# Reshaping a helical minibinder against a cyclic di-GMP-binding protein

The target was a cyclic diguanosine monophosphate-binding protein from Gammaproteobacteria, or possibly one domain of it. Its site combined a helical surface with neighbouring strands and loops, offering hydrophobic side chains, exposed backbone and scattered charges.

Target sequence: MVDDRRIFSRIPFVANAHVLNTEGDVYLNCRVIDVSLNGLLISRPDNWSGKLTDNFTVDLLLNEAQIVIKMQAEVAHLDANSIGFHCKLIDLDSITHLKKLVELNLADEGLLYRELSALVDMPEN

Starting binder, 83 residues: NKEELEKEIFELGDITEELMRIKIFFELLKEILEKKAEKSGGKKKERLEFIIKIISIIINILQIIIDILFTEQSLKMIEYANQ

Modelled complex:
Amino acid sequence: MVDDRRIFSRIPFVANAHVLNTEGDVYLNCRVIDVSLNGLLISRPDNWSGKLTDNFTVDLLLNEAQIVIKMQAEVAHLDANSIGFHCKLIDLDSITHLKKLVELNLADEGLLYRELSALVDMPEN
Amino acid sequence: NKEELEKEIFELGDITEELMRIKIFFELLKEILEKKAEKSGGKKKERLEFIIKIISIIINILQIIIDILFTEQSLKMIEYANQ
Repeated sequence: MVDDRRIFSRIPFVANAHVLNTEGDVYLNCRVIDVSLNGLLISRPDNWSGKLTDNFTVDLLLNEAQIVIKMQAEVAHLDANSIGFHCKLIDLDSITHLKKLVELNLADEGLLYRELSALVDMPEN
Repeated sequence: NKEELEKEIFELGDITEELMRIKIFFELLKEILEKKAEKSGGKKKERLEFIIKIISIIINILQIIIDILFTEQSLKMIEYANQ
């Protein structure tokens, strides 16, 4: 009997963001909660003072900052725990990396789903 | 027309991302069926391998559409930045 529950999965990527504006506000190493082709969601820093529609430069750091995705982003969502950004401008190198990051993030969702399916799909008898 | 272009950019991003999600679903389904085909023989294996081939074609078509929409979104972002 082949053990099809043996899955070579790695846990979701770890990414951090640097969030800066032209007024000198700097929020370093913000934890990234989610990414999309249109923006990202980060954990809200305790000292966050930005408002809806404020614009920031967001540097999304991957692989110990070996890859940096740079975008101009607008605050689109604020709650007590998170800040959502809509991407307004992004260069071609960064958007190519963003596409790959979004693909990996979606694949991680699929890997979790496969692991759950393997646990449920147990042999009977 | 800058507002309309921005809306088109976001819509392309949303559609592209949804197609990526659908492609990943088919990739997972393909993997499951490949494992079933390995454990099967005879006509069942042949039928599974045929279905797997069809799913592979669907995945390839989805990838082409995703690439086209991503390229279109990227071009519109350049146009937006030039306004």

The binder's first helix ran across the target's Leu37–Asn38 loop and on past Leu106, while its second lay against target Ile90, Ile95 and Lys99. All structures and binding outcomes here were computed, not measured. Each design was made from the incumbent, the best binder so far, and its swaps were kept only if it improved on that binder.

## Design 1: E17W and R21M

The E17W, R21M variant looked like a far worse binder than the incumbent in the prediction. On the first helix, Glu17 had rested against target Ser36 and Val102 and hydrogen-bonded to the Leu37 backbone, while binder Arg21 paired with target Glu109. The variant could not be placed reliably. Tryptophan may have crowded the loop, and methionine cannot form a salt bridge, but their effects were not separated.

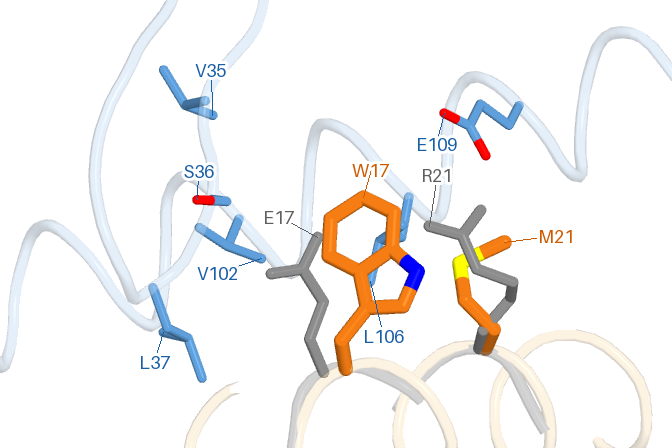
E17W and R21M overlaid on the earlier pose, with old side chains gray, new ones orange, and target residues including Ser36, Leu37 and Glu109 blue. The close-ups each come from a single predicted structure, whose polar contacts are dashed; the description keeps to bonds found in a majority of the models.

## Design 2: E17T and I24F

With E17T and I24F, predicted engagement with the target faded. Threonine kept the contact with target Ser36 and the bond to the Leu37 backbone, but no longer reached Val102. Farther along the first helix, Phe24 met target Leu106 and Glu109, where isoleucine had met Leu106 and Ala107. The binder shifted, gaining contacts with target Asp34, Leu112 and Leu116 but losing others, including its salt bridge to Arg114. Either swap could have been responsible.

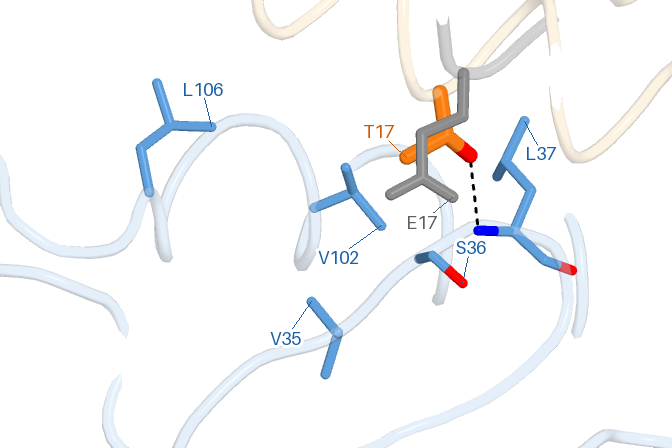
E17T beside target Ser36, Leu37 and Val102.

## Design 3: M20G and E31A

The computed effect of M20G and E31A on binding was strongly negative. Binder Met20 had lain across target Lys99, Glu103 and Leu106, and binder Glu31 had paired with target Arg114. No dependable arrangement emerged afterwards. Alanine removed a charge, while glycine probably both left a cavity and loosened the first helix.

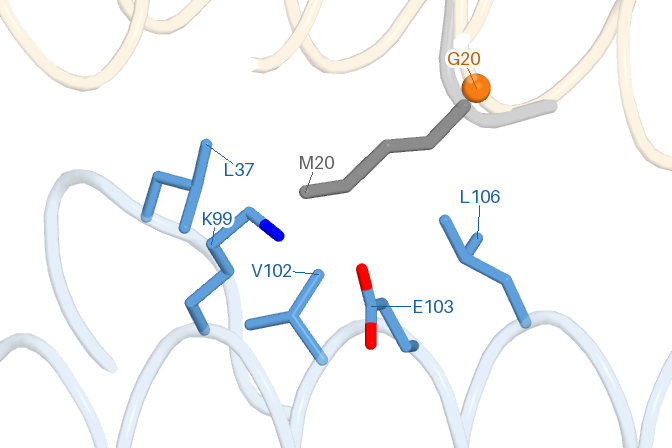
M20G superimposed on the earlier pose, near target Lys99, Glu103 and Leu106.

## Design 4: F10T and L28E

After F10T and L28E, the modelled interface was much less stable. Binder Phe10 had leaned on target Asn38 and His86, with a backbone hydrogen bond to Asn38, whereas binder Leu28 only grazed target Gly110 and Arg114. The variant's position was uncertain. Losing the aromatic surface was a plausible cause, although the new charge at 28 may also have hurt.

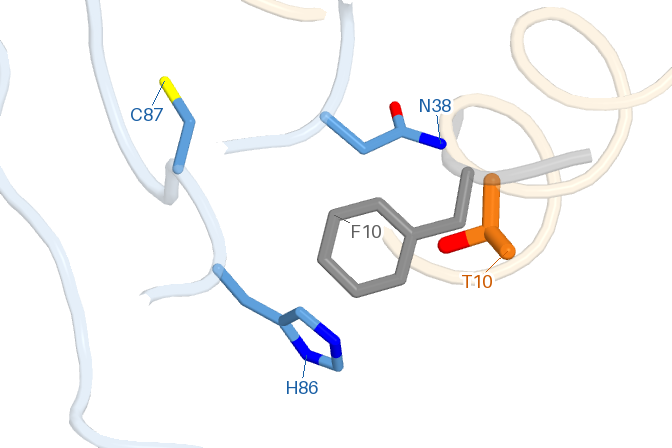
F10T laid onto the earlier pose, with target Asn38, His86 and Cys87.

## Design 5: T16F

T16F gave a binder predicted to be far looser than the incumbent. Thr16, on the first helix, had sat against target Leu37, and with phenylalanine there the binder found no convincing seat. Since this swap came alone, it suggested that the space beside the loop could not take a large, rigid ring.

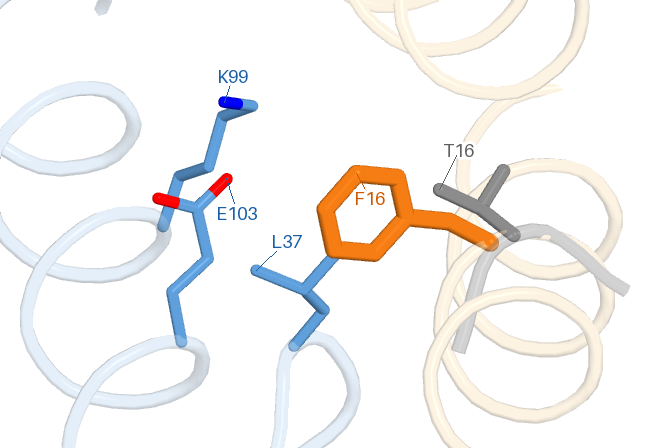
T16F with target Leu37, Lys99 and Glu103.

## Design 6: Q73R

With Q73R, expected affinity rose far above the incumbent's. Gln73, on the second helix, had hydrogen-bonded to target Asn38. Arginine preserved that bond, lay against target Leu37 and also bonded to its backbone. Its long side chain and guanidinium donors apparently suited the exposed loop, with no salt bridge involved. Q73R was carried forward.

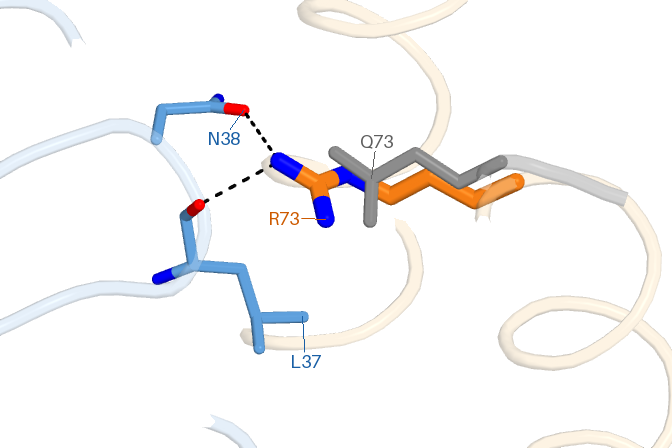
Q73R at target Leu37 and Asn38.

## Design 7: E6K and R47K

The E6K, R47K variant looked, by prediction, like a worse binder than the incumbent. Glu6, early in the first helix, had formed a salt bridge with target Lys88, and lysine paired with target Glu74 instead. Binder position 47, on the second helix, made no lasting target contact with either side chain. The exchange of charge partners therefore seemed the likelier cause, though it was not isolated.

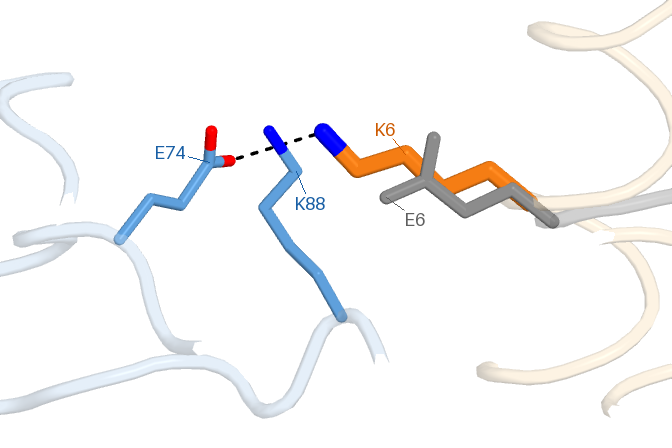
E6K with target Glu74 and Lys88.

## Design 8: R21A and E31L

Modelled engagement fell away sharply with R21A and E31L. Binder Arg21 had touched target Leu106 and paired with Glu109, while binder Glu31 paired with target Arg114. Neither replacement could sustain a salt bridge, and no trustworthy complex resulted. The first helix may have depended on one or both charges to hold its register.

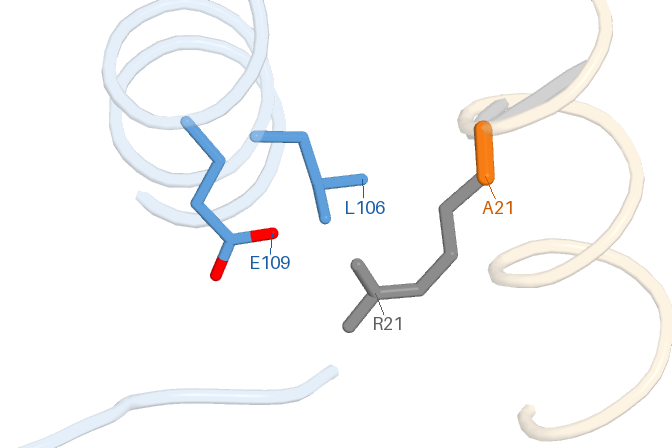
R21A overlaid on the earlier pose, beside target Leu106 and Glu109.

## Design 9: L28K and I32V

The predicted effect of L28K and I32V on binding was positive. Binder Leu28 had rested on target Arg114. Lysine instead contacted target Phe8 and Ala107 and hydrogen-bonded to the backbone of Ala107 and Leu111, a natural role for an amine on a flexible stalk. Binder Ile32 had lacked a steady partner, but valine nestled against target Tyr113, Leu116 and Ser117.

Nearby, binder Phe25, Leu33 and Lys36 picked up target Leu116, Val120 and Ser117, respectively. This longer interface apparently outweighed the loss of binder Glu31's salt bridge to target Arg114. Both swaps joined Q73R in the incumbent, and neither could be credited alone.

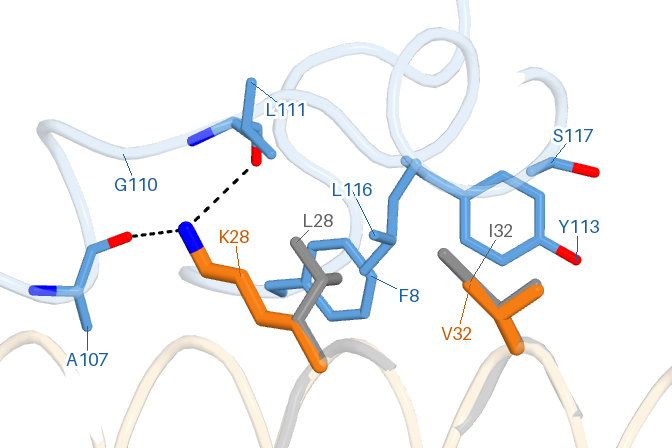
L28K and I32V, with the old binder laid onto the new pose, near target Ala107, Leu111, Tyr113 and Leu116.

## Design 10: E17L and M20E

The interface after E17L and M20E was predicted to be much less stable. Leu17 retained only target Leu106, giving up Ser36, Val102 and the bond to the Leu37 backbone. Binder Glu20 gained a salt bridge with target Lys99, but lost methionine's contacts with Val102 and Leu106 and sat near the like-charged Glu103. Binder Asp67 also lost its own bridge to Lys99, and binder Lys36 its bond to target Ser117, so the new charge pair probably bought little.

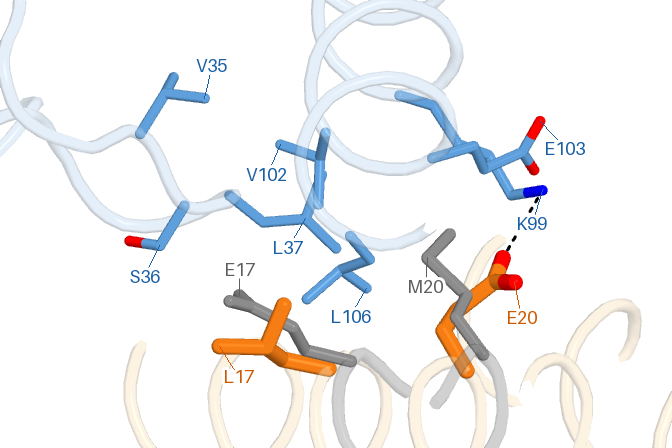
M20E and E17L among target Leu37, Lys99, Glu103 and Leu106.

## Design 11: G13V

G13V was computed to bind far more loosely than the incumbent. Gly13, on the first helix, had only brushed target Leu37 and Asn38, yet the valine variant had no well-defined placement. The absence of a side chain probably let the helix approach the loop, and a branched residue would have wedged them apart.

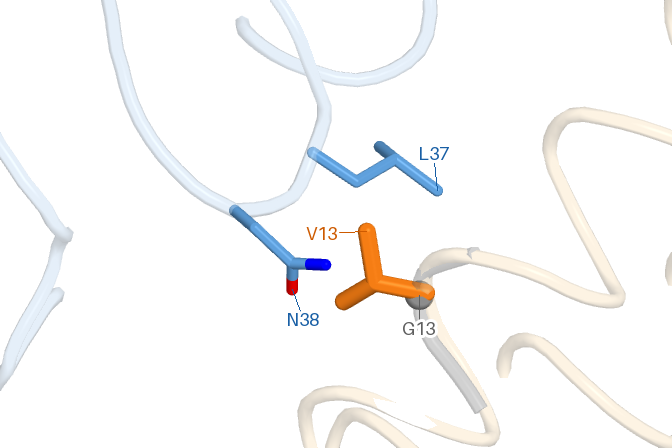
G13V superimposed on the earlier pose at target Leu37 and Asn38.

## Design 12: F10Q and K28Y

With F10Q and K28Y, predicted affinity sank far below the incumbent's. Glutamine removed the ring that had lain against target Asn38 and His86, and tyrosine removed the amine that had bonded to the backbone of target Ala107 and Leu111. The resulting complex was too uncertain to read new contacts from. As in design 4, binder positions 10 and 28 changed together, so the blame could not be divided.

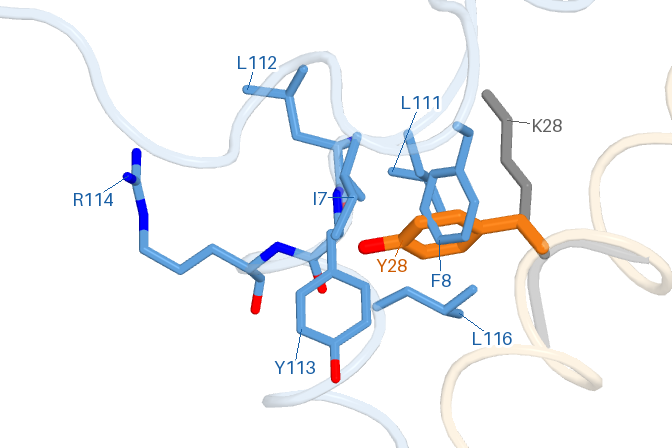
K28Y laid onto the earlier pose, near target Phe8, Leu111 and Leu116.

## Design 13: T16I and M77Y

The T16I, M77Y variant looked like a better binder than the incumbent when modelled. Ile16 kept threonine's contact with target Leu37, and its similar branching may explain why it was accommodated where phenylalanine was not. On the second helix, Met77 had touched target Ile90. Tyrosine spread across target Cys87, Leu89, Ile90 and Ile95 and hydrogen-bonded to the Cys87 backbone, apparently matching a greasy patch with a polar edge.

Elsewhere, binder Glu17 and Glu31 gained contact with target Leu37 and Tyr113, respectively, and binder Lys36 moved its hydrogen bond from target Ser117 to the Val120 backbone. Both swaps were carried forward, their separate shares unknown.

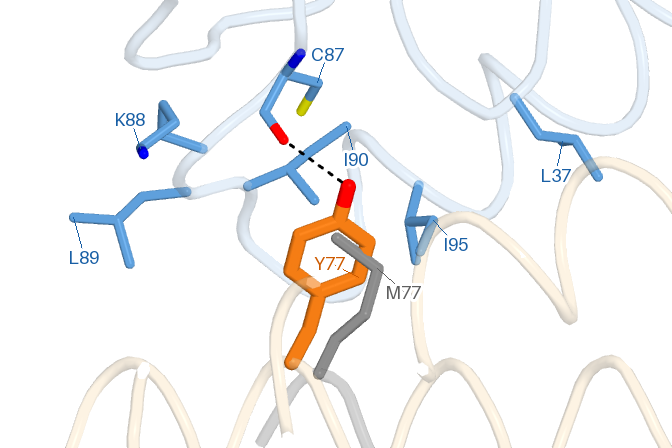
M77Y with target Cys87, Leu89, Ile90 and Ile95.

## Design 14: F70D

The F70D variant's computed engagement weakened greatly. Phe70, on the second helix, had covered target Ile95 and Lys99, and with aspartate the binder had no reliable orientation. Despite the neighbouring lysine, this spot seemed to need nonpolar surface more than a complementary charge.

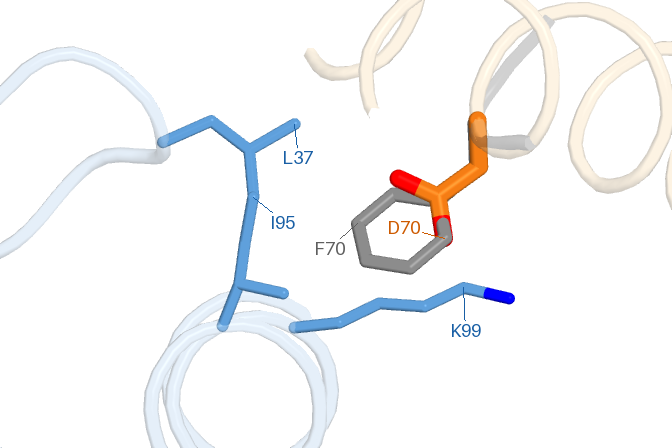
F70D overlaid on the earlier pose, beside target Ile95 and Lys99.

## Design 15: E17L and R73N

The expected effect of E17L and R73N on binding was strongly negative. Leu17 again held only target Leu106. The short Asn73 merely skimmed target Ile95, abandoning arginine's hold on Leu37 and Asn38. Both helices thus lost their bonds to the Leu37 backbone. Binder Lys28, Lys36 and Tyr77 also lost bonds to the target backbone, suggesting that the disturbance spread along the interface.

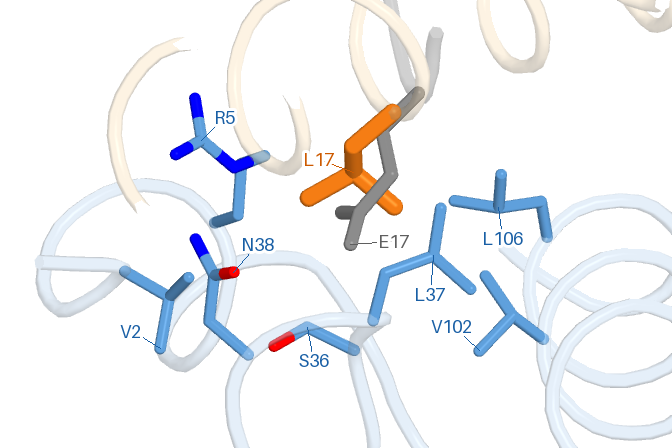
E17L near target Ser36, Leu37, Val102 and Leu106.

## Design 16: K28I and Y77D

After K28I and Y77D, the predicted interface was less stable. Ile28 touched target Glu109, Leu112, Tyr113 and Leu116, but could not reproduce lysine's hydrogen bonds. Asp77 scarcely reached target Ile90 and Ile95 and lost the bond to Cys87. Neighbouring contacts rearranged too, with binder Arg21 trading its bridge to target Glu109 for a bond to the Leu106 backbone. The new contacts apparently did not repay the combined losses.

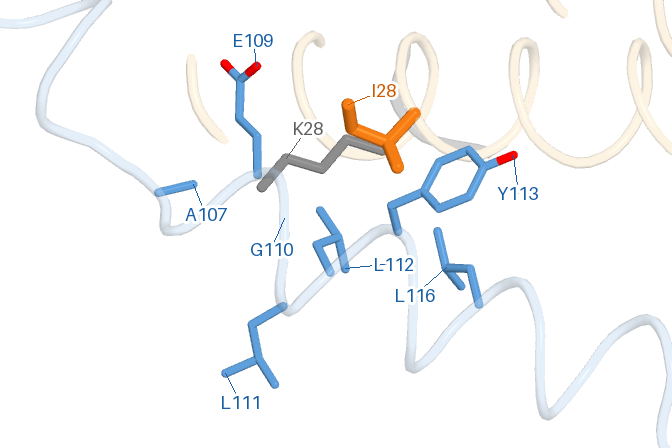
K28I among target Glu109, Leu112, Tyr113 and Leu116.

## Design 17: I78V

With I78V, predicted affinity stayed about level with the incumbent's. Both side chains reached target Leu92 from the second helix, so the extra carbon seemed dispensable. Far from the swap, binder Lys36 returned from target Val120 to Ser117, and some contact with target Leu111 and Tyr113 lapsed without evident cost. The swap was not kept.

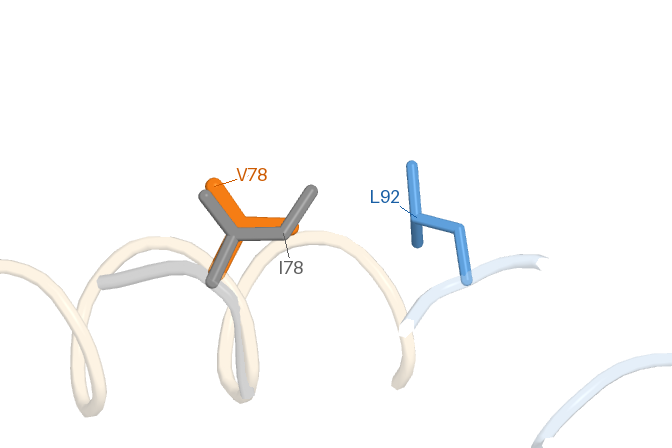
I78V against target Leu92.

## The final binder

The best binder overall was design 13, carrying T16I, L28K, I32V, Q73R and M77Y. It was predicted to bind far better than the starting sequence, with a confidently modelled interface.

Final sequence: NKEELEKEIFELGDIIEELMRIKIFFEKLKEVLEKKAEKSGGKKKERLEFIIKIISIIINILQIIIDILFTERSLKYIEYANQ

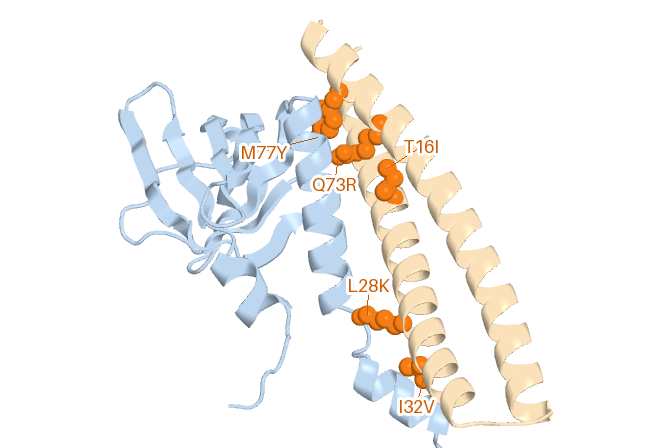
The whole final complex, with the target pale blue, the binder pale orange, and side chains that differ from the start as orange spheres.

## What this target wants

The predictions favored gripping the target's Leu37–Asn38 loop from both helices, with binder Glu17 and Arg73 hydrogen-bonding to its backbone. Arg73 was the one gain traced to a single swap. Space beside that loop appeared tight, favoring glycine at binder position 13 and threonine or isoleucine at 16.

Around this centre, they favored nonpolar cover from binder Phe70 and, on the evidence of paired swaps, Phe10, Met20 and Val32. Binder Lys28 and Tyr77 combined surface contact with polar tips that reached target backbone, while binder Glu6 and Arg21 complemented target Lys88 and Glu109. Either isoleucine or valine served at 78.

The predictions disfavored added bulk at binder position 13, a ring at 16 and aspartate at 70. They also went against every paired swap that replaced binder Glu17 or Arg21, or put an acid at 20, 28 or 77. Even beside a target lysine, a negative charge was a poor predicted substitute for a well-fitted hydrophobic side chain.